Interviewer: How does a minibinder grip a site where greasy side chains lie among charged ones, across a helix and a neighbouring strand? That is the problem posed by this DUF3846 domain-containing protein from Micrococcales.

The target sequence is: MATFTGIRVDASVDQTVTTAELDGSDMLRSLYSSIGCERIETIELSGGIDAIFDEEGKLTGAEPNDLASAVALVLGFRFLPGDYIAGPVVFLGYTDEGDHVSLTEDQKRAILRAVVIAKG

The 76-residue starting binder is: SMATVRAYLTVIKLFLDLPDPDPDDLALAQELAAKVRTSLVRDGKEGSPEFAQLQELEGRIAIKAPQVAEAERRAQ

In silico complex, binder last:
């Protein structure tokens, strides 16, 4: 069964980075499960990458995700002062038609390099 | 910290899992491996699962990029 591949960054103090495998036949439910939420928000990063996370994470008290926020900054996203991403984040590619798809090898490389930059 | 060690080990593994990692990716993986090695040896963690994973990943780097692994050994 074909799955879509992304990168997941957990909000925990361990700052876990893993490959995310998402069921392409029910992408939205897979994202809900991977993130642990009922509504997702997306932000567009450089290179055709979307970061996907809990739309209501800051309101529900989810842990700030310092690593994912820093990765988004490295990849071109500009937060308002004091703003951040809360909770687990999944990075995926997207098509010109707005569909989420597997990260390409270049996109994986960009995210992994951003993680290294963010951790110093 | 062990959190940083585990994060670097994951990043090294993911770079090596790319089907055709470029030489800069391999050089970075080797650099991170050296940092992990230094941290684990300093803290006496040679018996840890993290050290075993490091040894495996160092072997994978040496297979894919022997010149990078050789340069790192000389720098140490």
């Amino acid at each position: 069964m074909a799955t879509f591949t992304g990168i997941r960054v957990d909000a925990s103090v361990d700052q876990t980075v893993t490959t995310a495998e998402l069921d392409g036949s029910d992408m939205l439910r897979s994202l809900y499960s991977s993130i642990g939420c009922e509504r997702i928000e997306t932000i567009e990063l450089s290179g055709g990458i979307d970061a996907i996370f809990d739309e209501e994470g800051k309101l529900t008290g989810a842990e700030p995700n310092d690593l994912a926020s820093a990765v988004a900054l490295v990849l071109g996203f500009r937060f308002l002062p004091g703003d951040y991403i809360a909770g687990p984040v999944v990075f995926l590619g997207y098509t010109d038609e707005g569909d989420h798809v597997s990260l390409t090898e270049d996109q994986k490389r960009a995210i992994l390099r951003a993680v290294v930059i963010a951790k110093g | 910290s062990m959190a940083t060690v585990r994060a670097y080990l994951t990043v090294i593994k993911l770079f090596l899992d790319l089907p055709d990692p470029d030489p800069d990716d391999l050089a970075l993986a080797q650099e991170l491996a050296a940092k992990v090695r230094t941290s684990l040896v300093r803290d006496g963690k040679e018996g840890s699962p993290e050290f075993a994973q490091l040894q495996e990943l160092e072997g994978r780097i040496a297979i894919k990029a022997p010149q990078v692994a050789e340069a790192e050994r000389r720098a140490q």

Designer: It has to cover nonpolar surface while accommodating the charges around it. All structures and outcomes here are computed predictions, not measurements.

Interviewer: Each trial alters the reference, the best binder so far. Binder Ala3 grazes target Val13. Does arginine in its place damage the interface?

Designer: No, predicted binding holds. There is no reliable pose to explain why, and the reference stays.

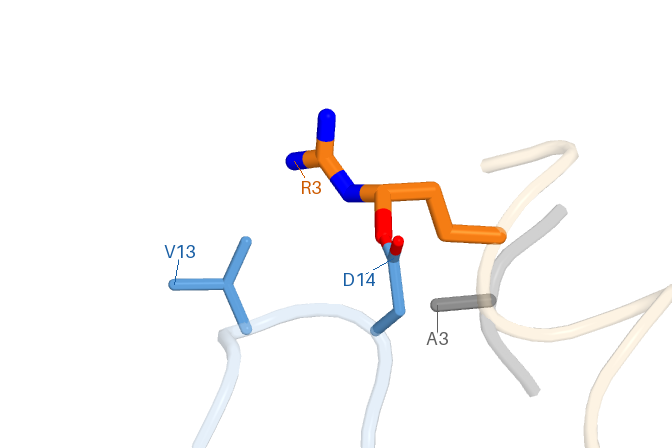
Arginine in place of Ala3 near target Val13 and Asp14, with the old side chain gray, the new orange and the target blue. Throughout, dashed lines are the polar contacts of just the one model drawn; a bond that most other predictions lack is treated as absent in the text.

Interviewer: Binder Asp25 forms salt bridges with target Arg109 and Arg113. Would you keep glutamine in its place?

Designer: Drop it; predicted binding suffers. The pose is uncertain, but a neutral amide cannot replace those charge pairs.

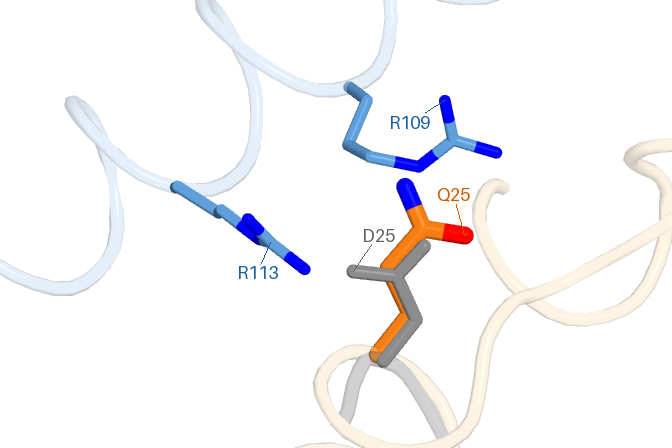
Glutamine in place of Asp25, laid onto the earlier pose, with target Arg109 and Arg113.

Interviewer: Binder Asp22 pairs with the same arginines. How does affinity respond to tyrosine there?

Designer: Predicted affinity rises sharply, making this the reference. Tyr22 rests against target Arg109, which gains a hydrogen bond to the backbone of binder Asp20. Shedding a charge may let this acidic loop settle better.

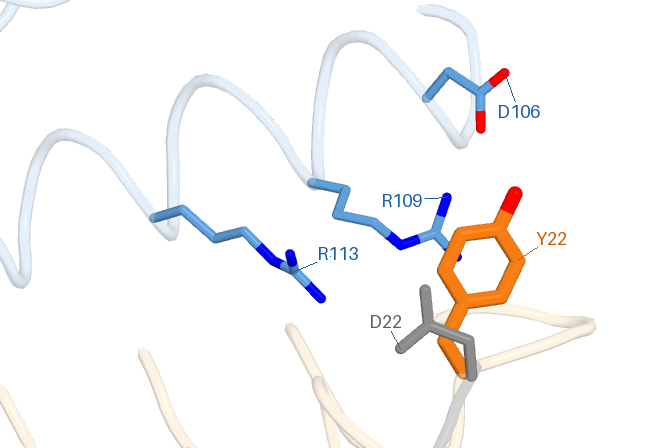
Tyrosine in place of Asp22, with target Asp106, Arg109 and Arg113.

Interviewer: Tyr8, in the binder's first helix, leans on target Lys119. Does glutamate in its place compromise recognition?

Designer: Yes, severely, in the prediction. Glu8 hardly reaches the lysine, and binder Val11 and Leu32 lose contacts, though others form. An opposite charge seems a poor substitute for the ring's packing.

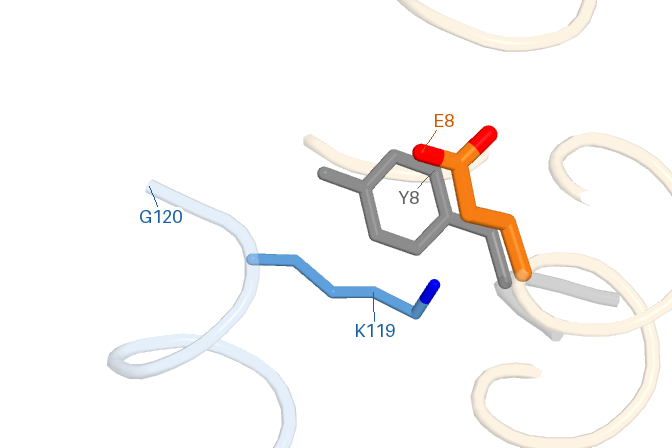
Glutamate in place of Tyr8, with target Lys119 and Gly120.

Interviewer: Binder Val11 touches target Leu112 and Val115, and Tyr22 touches target Arg109. Your verdict on isoleucine in place of Val11 with tryptophan in place of Tyr22?

Designer: Unfavourable; predicted binding goes down. Trp22 keeps its contact, while Ile11 loses target Leu112. Isoleucine may fit poorly, but either swap could be responsible.

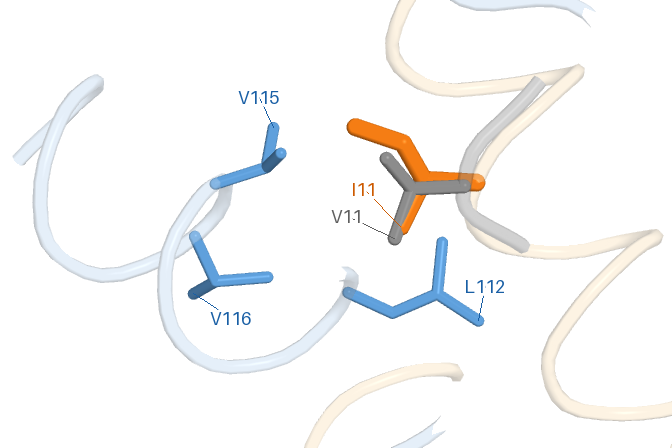
Isoleucine in place of Val11, with target Leu112, Val115 and Val116.

Interviewer: Binder Thr10 touches Val17 on the target's strand and hydrogen-bonds to its backbone. Does aspartate in place of Thr10 damage the interface?

Designer: No, predicted binding benefits greatly, and this becomes the reference. Asp10 keeps both interactions, and packing shifts elsewhere, with binder Leu14 reaching target Thr18. A carboxylate may accept the backbone hydrogen bond more strongly.

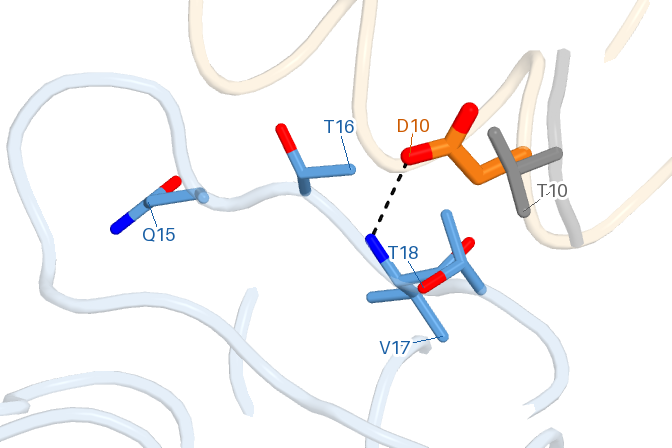
Aspartate in place of Thr10, with target Gln15, Thr16, Val17 and Thr18.

Interviewer: Binder Phe15 touches target Leu112 and shares target Arg109 with Tyr22. Would you keep leucine in place of Phe15 with asparagine in place of Tyr22?

Designer: Keep both in the reference; predicted binding improves. Leu15 retains target Leu112, Asn22 only brushes the arginine, and binder Tyr8 and Val11 gain target Val116. Smaller side chains may seat the helix better, though neither swap earns separate credit.

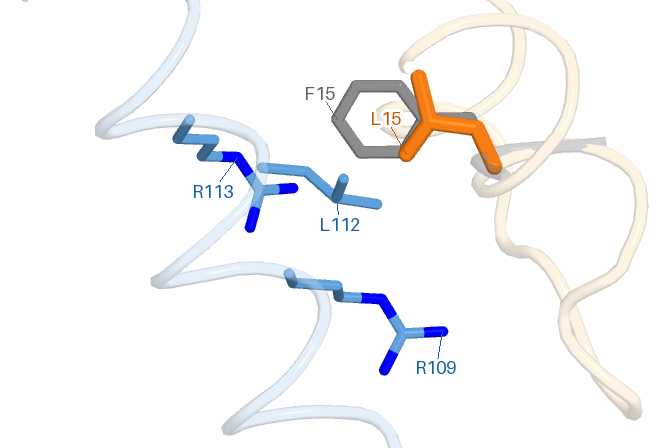
Leucine in place of Phe15, with target Arg109, Leu112 and Arg113.

Interviewer: Binder Tyr8 now lies against target Val116 and Lys119. What does phenylalanine there do to affinity?

Designer: Predicted affinity holds steady, so tyrosine stays. Both contacts survive, suggesting that the ring matters more than its hydroxyl.

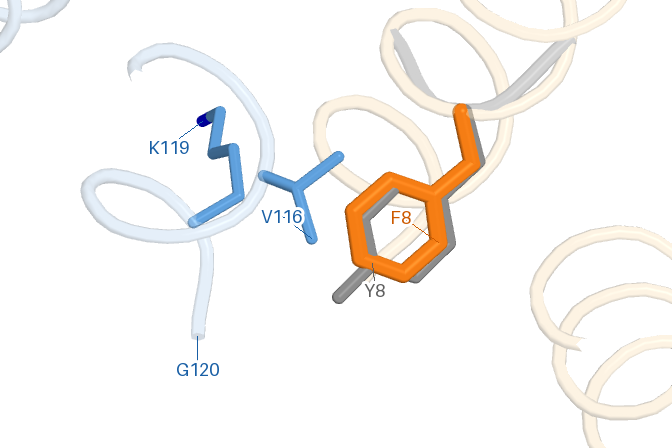
Phenylalanine in place of Tyr8, with target Val116, Lys119 and Gly120.

Interviewer: The backbone of binder Asp20 hydrogen-bonds to target Glu105 and Arg109. Does serine there compromise recognition?

Designer: No, modelled recognition is unaffected, and aspartate stays. Both bonds persist, presumably because they need no particular side chain.

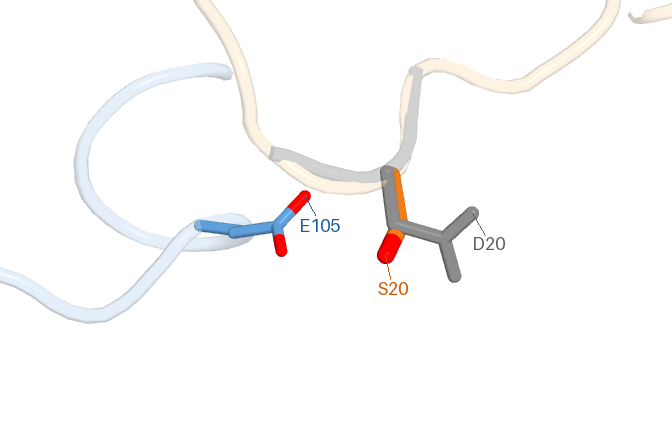
Serine in place of Asp20, with target Glu105.

Interviewer: Binder Leu14 nestles against target Ile7, Thr18 and Leu112. Your verdict on serine in its place?

Designer: Unfavourable; computed binding goes down. Ser14 keeps only target Leu112, and is probably too small and polar to bridge the target's helix and strands.

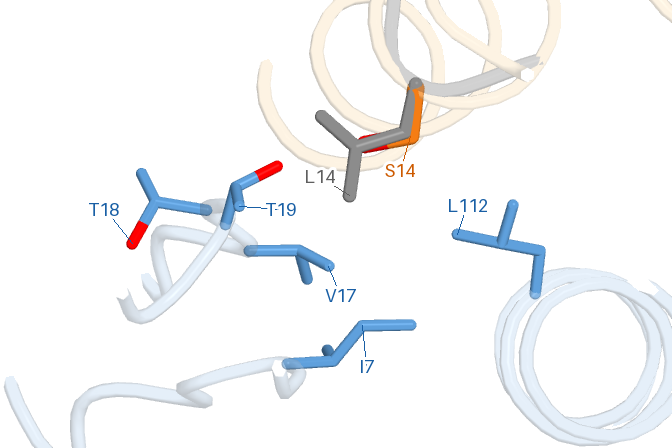
Serine in place of Leu14, with target Ile7, Val17, Thr18, Thr19 and Leu112.

Interviewer: In the binder's loop, Leu18 touches target Glu105, Lys108 and Arg109, and Asn22 skims that arginine. Does tyrosine in place of both damage the interface?

Designer: Yes, predicted binding suffers badly. Tyr18 loses the arginine, Tyr22 finds no steady partner, and binder Pro19 and Asp20 lose contacts. Since Tyr22 suits an earlier reference, I suspect bulk at position 18, though that isn't isolated.

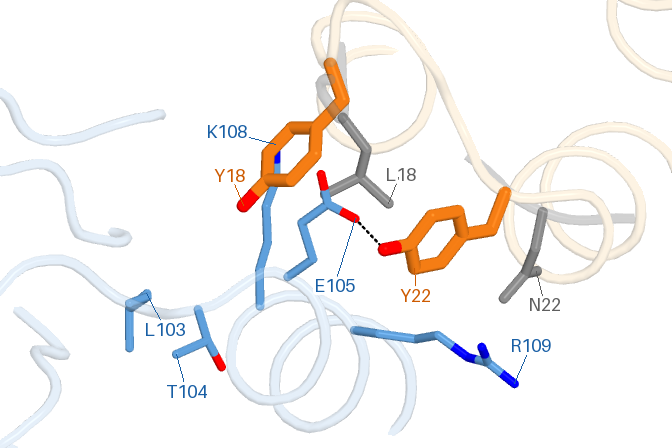
Tyrosines in place of Leu18 and Asn22, with target Glu105, Lys108 and Arg109.

Interviewer: Binder Ala7 meets target Lys119. Would you keep threonine in its place?

Designer: Either way; predicted binding hardly shifts, so alanine stays. Thr7 adds a hydrogen bond to target Gln15's backbone, perhaps offset by binder Tyr8 and Val11 leaving target Val116.

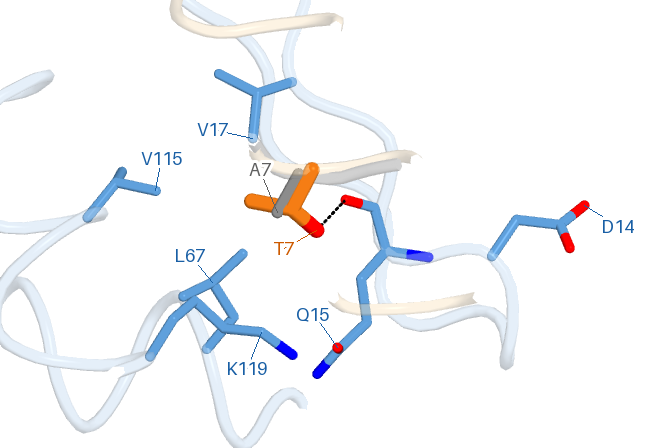
Threonine in place of Ala7, with target Gln15, Val17, Val115 and Lys119.

Interviewer: Binder Asp20 has its backbone bonds, and Asp25 bridges both target arginines. How does affinity respond to asparagine in place of Asp20 with glutamate in place of Asp25?

Designer: Predicted affinity falls steeply. Asn20 still bonds to target Glu105 and Arg109, but Glu25 loses the salt bridge to target Arg113. The longer acid may misplace its charge, although both swaps could contribute.

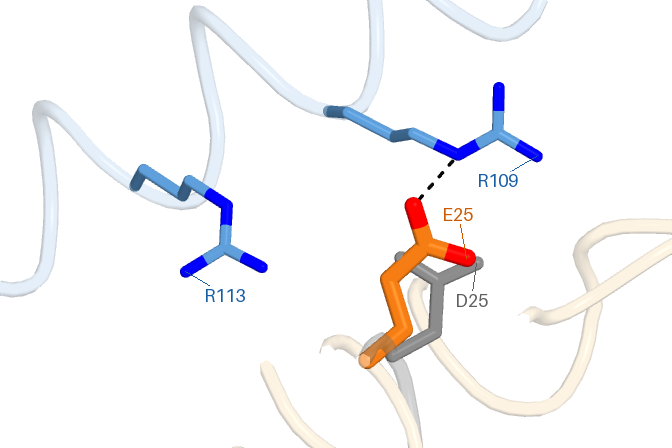
Glutamate in place of Asp25, with target Arg109 and Arg113.

Interviewer: Binder Pro19 sits against target Glu105. Does alanine there compromise recognition?

Designer: No, predicted recognition is about the same, and proline stays. Ala19 adds a backbone hydrogen bond to that glutamate while binder Leu18 loses packing, possibly an even trade.

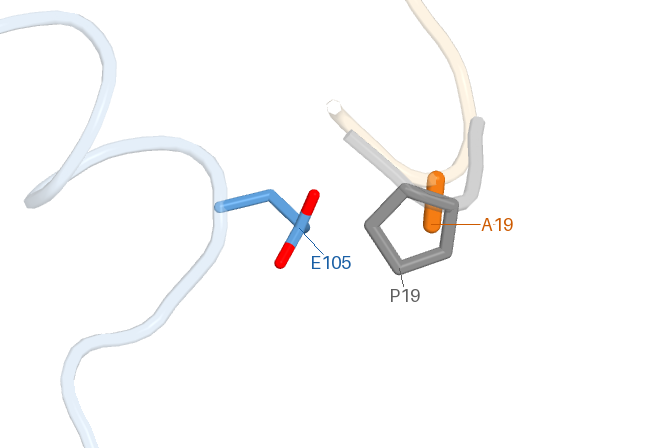
Alanine in place of Pro19, with target Glu105.

Interviewer: Binder Val11 contacts target Leu112, Val115 and Val116. Your verdict on methionine in its place?

Designer: Strongly unfavourable; predicted binding drops. Met11 reaches target Val17 but loses Val116, and binder Tyr8 and Leu14 also lose contacts. Extra bulk here probably disturbs the helix's seating.

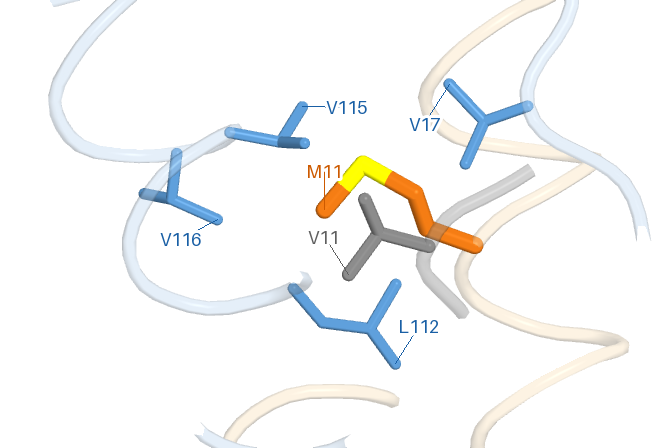
Methionine in place of Val11, with target Val17, Leu112, Val115 and Val116.

Interviewer: Binder Pro21 just grazes target Glu105 and Arg109. Does methionine there damage the interface?

Designer: No, binding is expected to hold, and proline stays. Met21 merely brushes the arginine. Binder Asp20 loses its backbone bonds, so those may be dispensable.

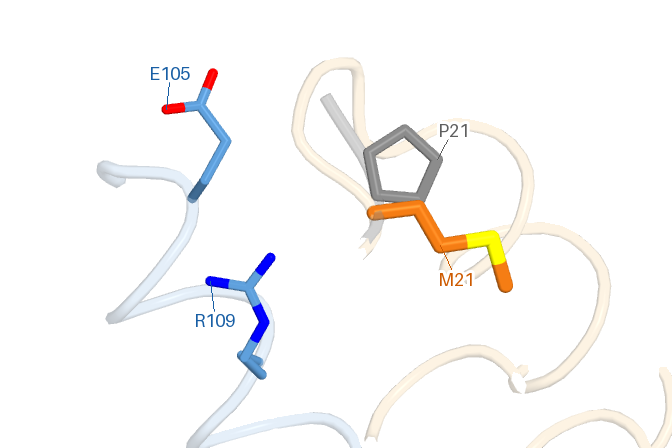
Methionine in place of Pro21, with target Glu105 and Arg109.

Interviewer: Binder Ala3 lightly touches target Val13, Gln15 and Lys119, while Pro19 meets target Glu105. Would you keep serine in place of Ala3 with leucine in place of Pro19?

Designer: Either way; predicted binding is level, and the reference stands. Ser3 hydrogen-bonds to the lysine and Leu19's backbone to the glutamate, but other binder contacts with both disappear, perhaps cancelling the gains.

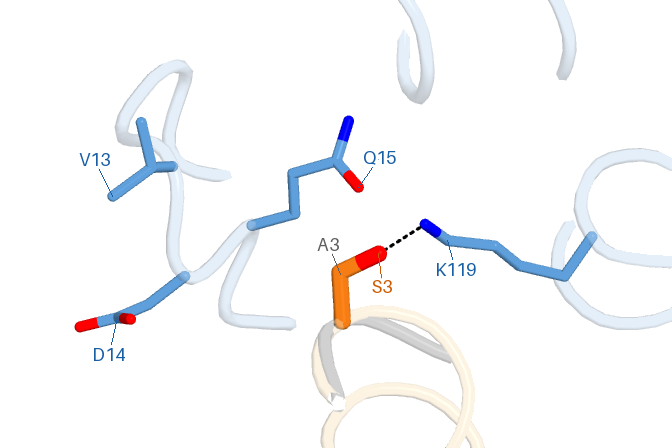
Serine in place of Ala3, with target Val13, Asp14, Gln15 and Lys119.

Interviewer: What happens to affinity with serine alone in place of that lightly engaged Ala3?

Designer: Predicted affinity holds steady, so alanine stays. Ser3 again bonds to target Lys119, which binder Tyr8 releases. Such a bond may gain little over bonding to water.

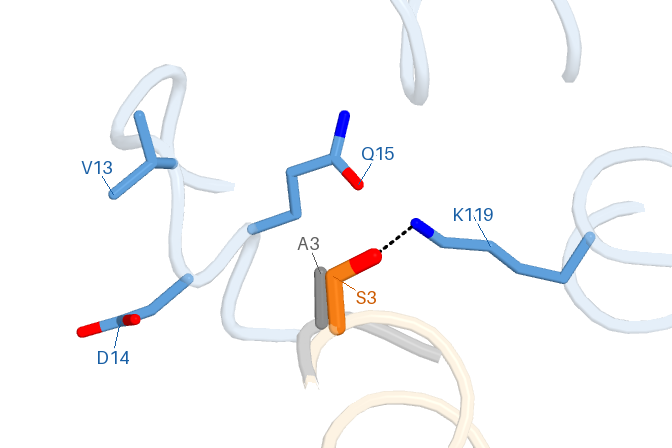
Serine in place of Ala3, with target Val13, Asp14, Gln15 and Lys119.

Interviewer: With binder Ala3 at the fringe and Leu14 against target Ile7, Thr18 and Leu112, does methionine in place of Ala3 plus phenylalanine in place of Leu14 compromise recognition?

Designer: Yes, predicted recognition weakens. Yet Met3 settles against target Val13 and Gln15, and Phe14 adds target Val17 and Thr19. The binder's loop loses some contact with target Glu105, but the contacts don't clearly explain the result.

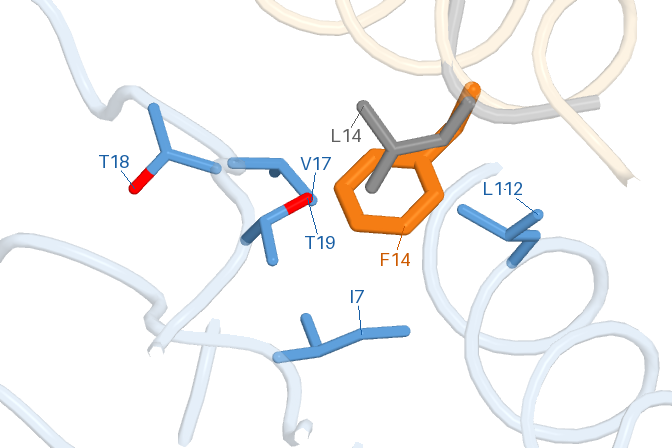
Phenylalanine in place of Leu14, with target Ile7, Val17, Thr18, Thr19 and Leu112.

Interviewer: Which design ranks best overall?

Designer: The one with aspartate in place of Thr10, leucine in place of Phe15 and asparagine in place of Asp22. It is predicted to bind far better than the start, with a confidently modelled interface.

Its sequence is: SMATVRAYLDVIKLLLDLPDPNPDDLALAQELAAKVRTSLVRDGKEGSPEFAQLQELEGRIAIKAPQVAEAERRAQ

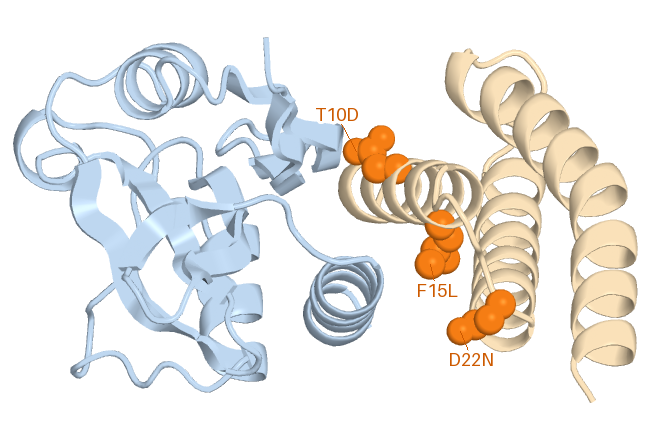
The whole final complex, with the target pale blue, the binder pale orange and side chains that differ from the start as orange spheres.

Interviewer: So what does this target want from a binder?

Designer: The predictions favour a first helix with an aromatic ring at position 8, compact valine at 11 and leucines at 14 and 15, together covering target Leu112, Val115 and Val116, while binder Asp10 bonds to target Val17's backbone. Beyond that helix, they favour Leu18 along the target's long charged side chains, a neutral residue at 22, and Asp25 pairing with target Arg109 and Arg113.

Binder positions 3, 7 and 19 through 21 tolerate the single swaps tried. The predictions discourage an acid at 8, methionine at 11, serine at 14 and losing the charge at 25. Less certainly, because the swaps come in pairs, they also disfavour rings at 14 or 18 and a longer acid at 25.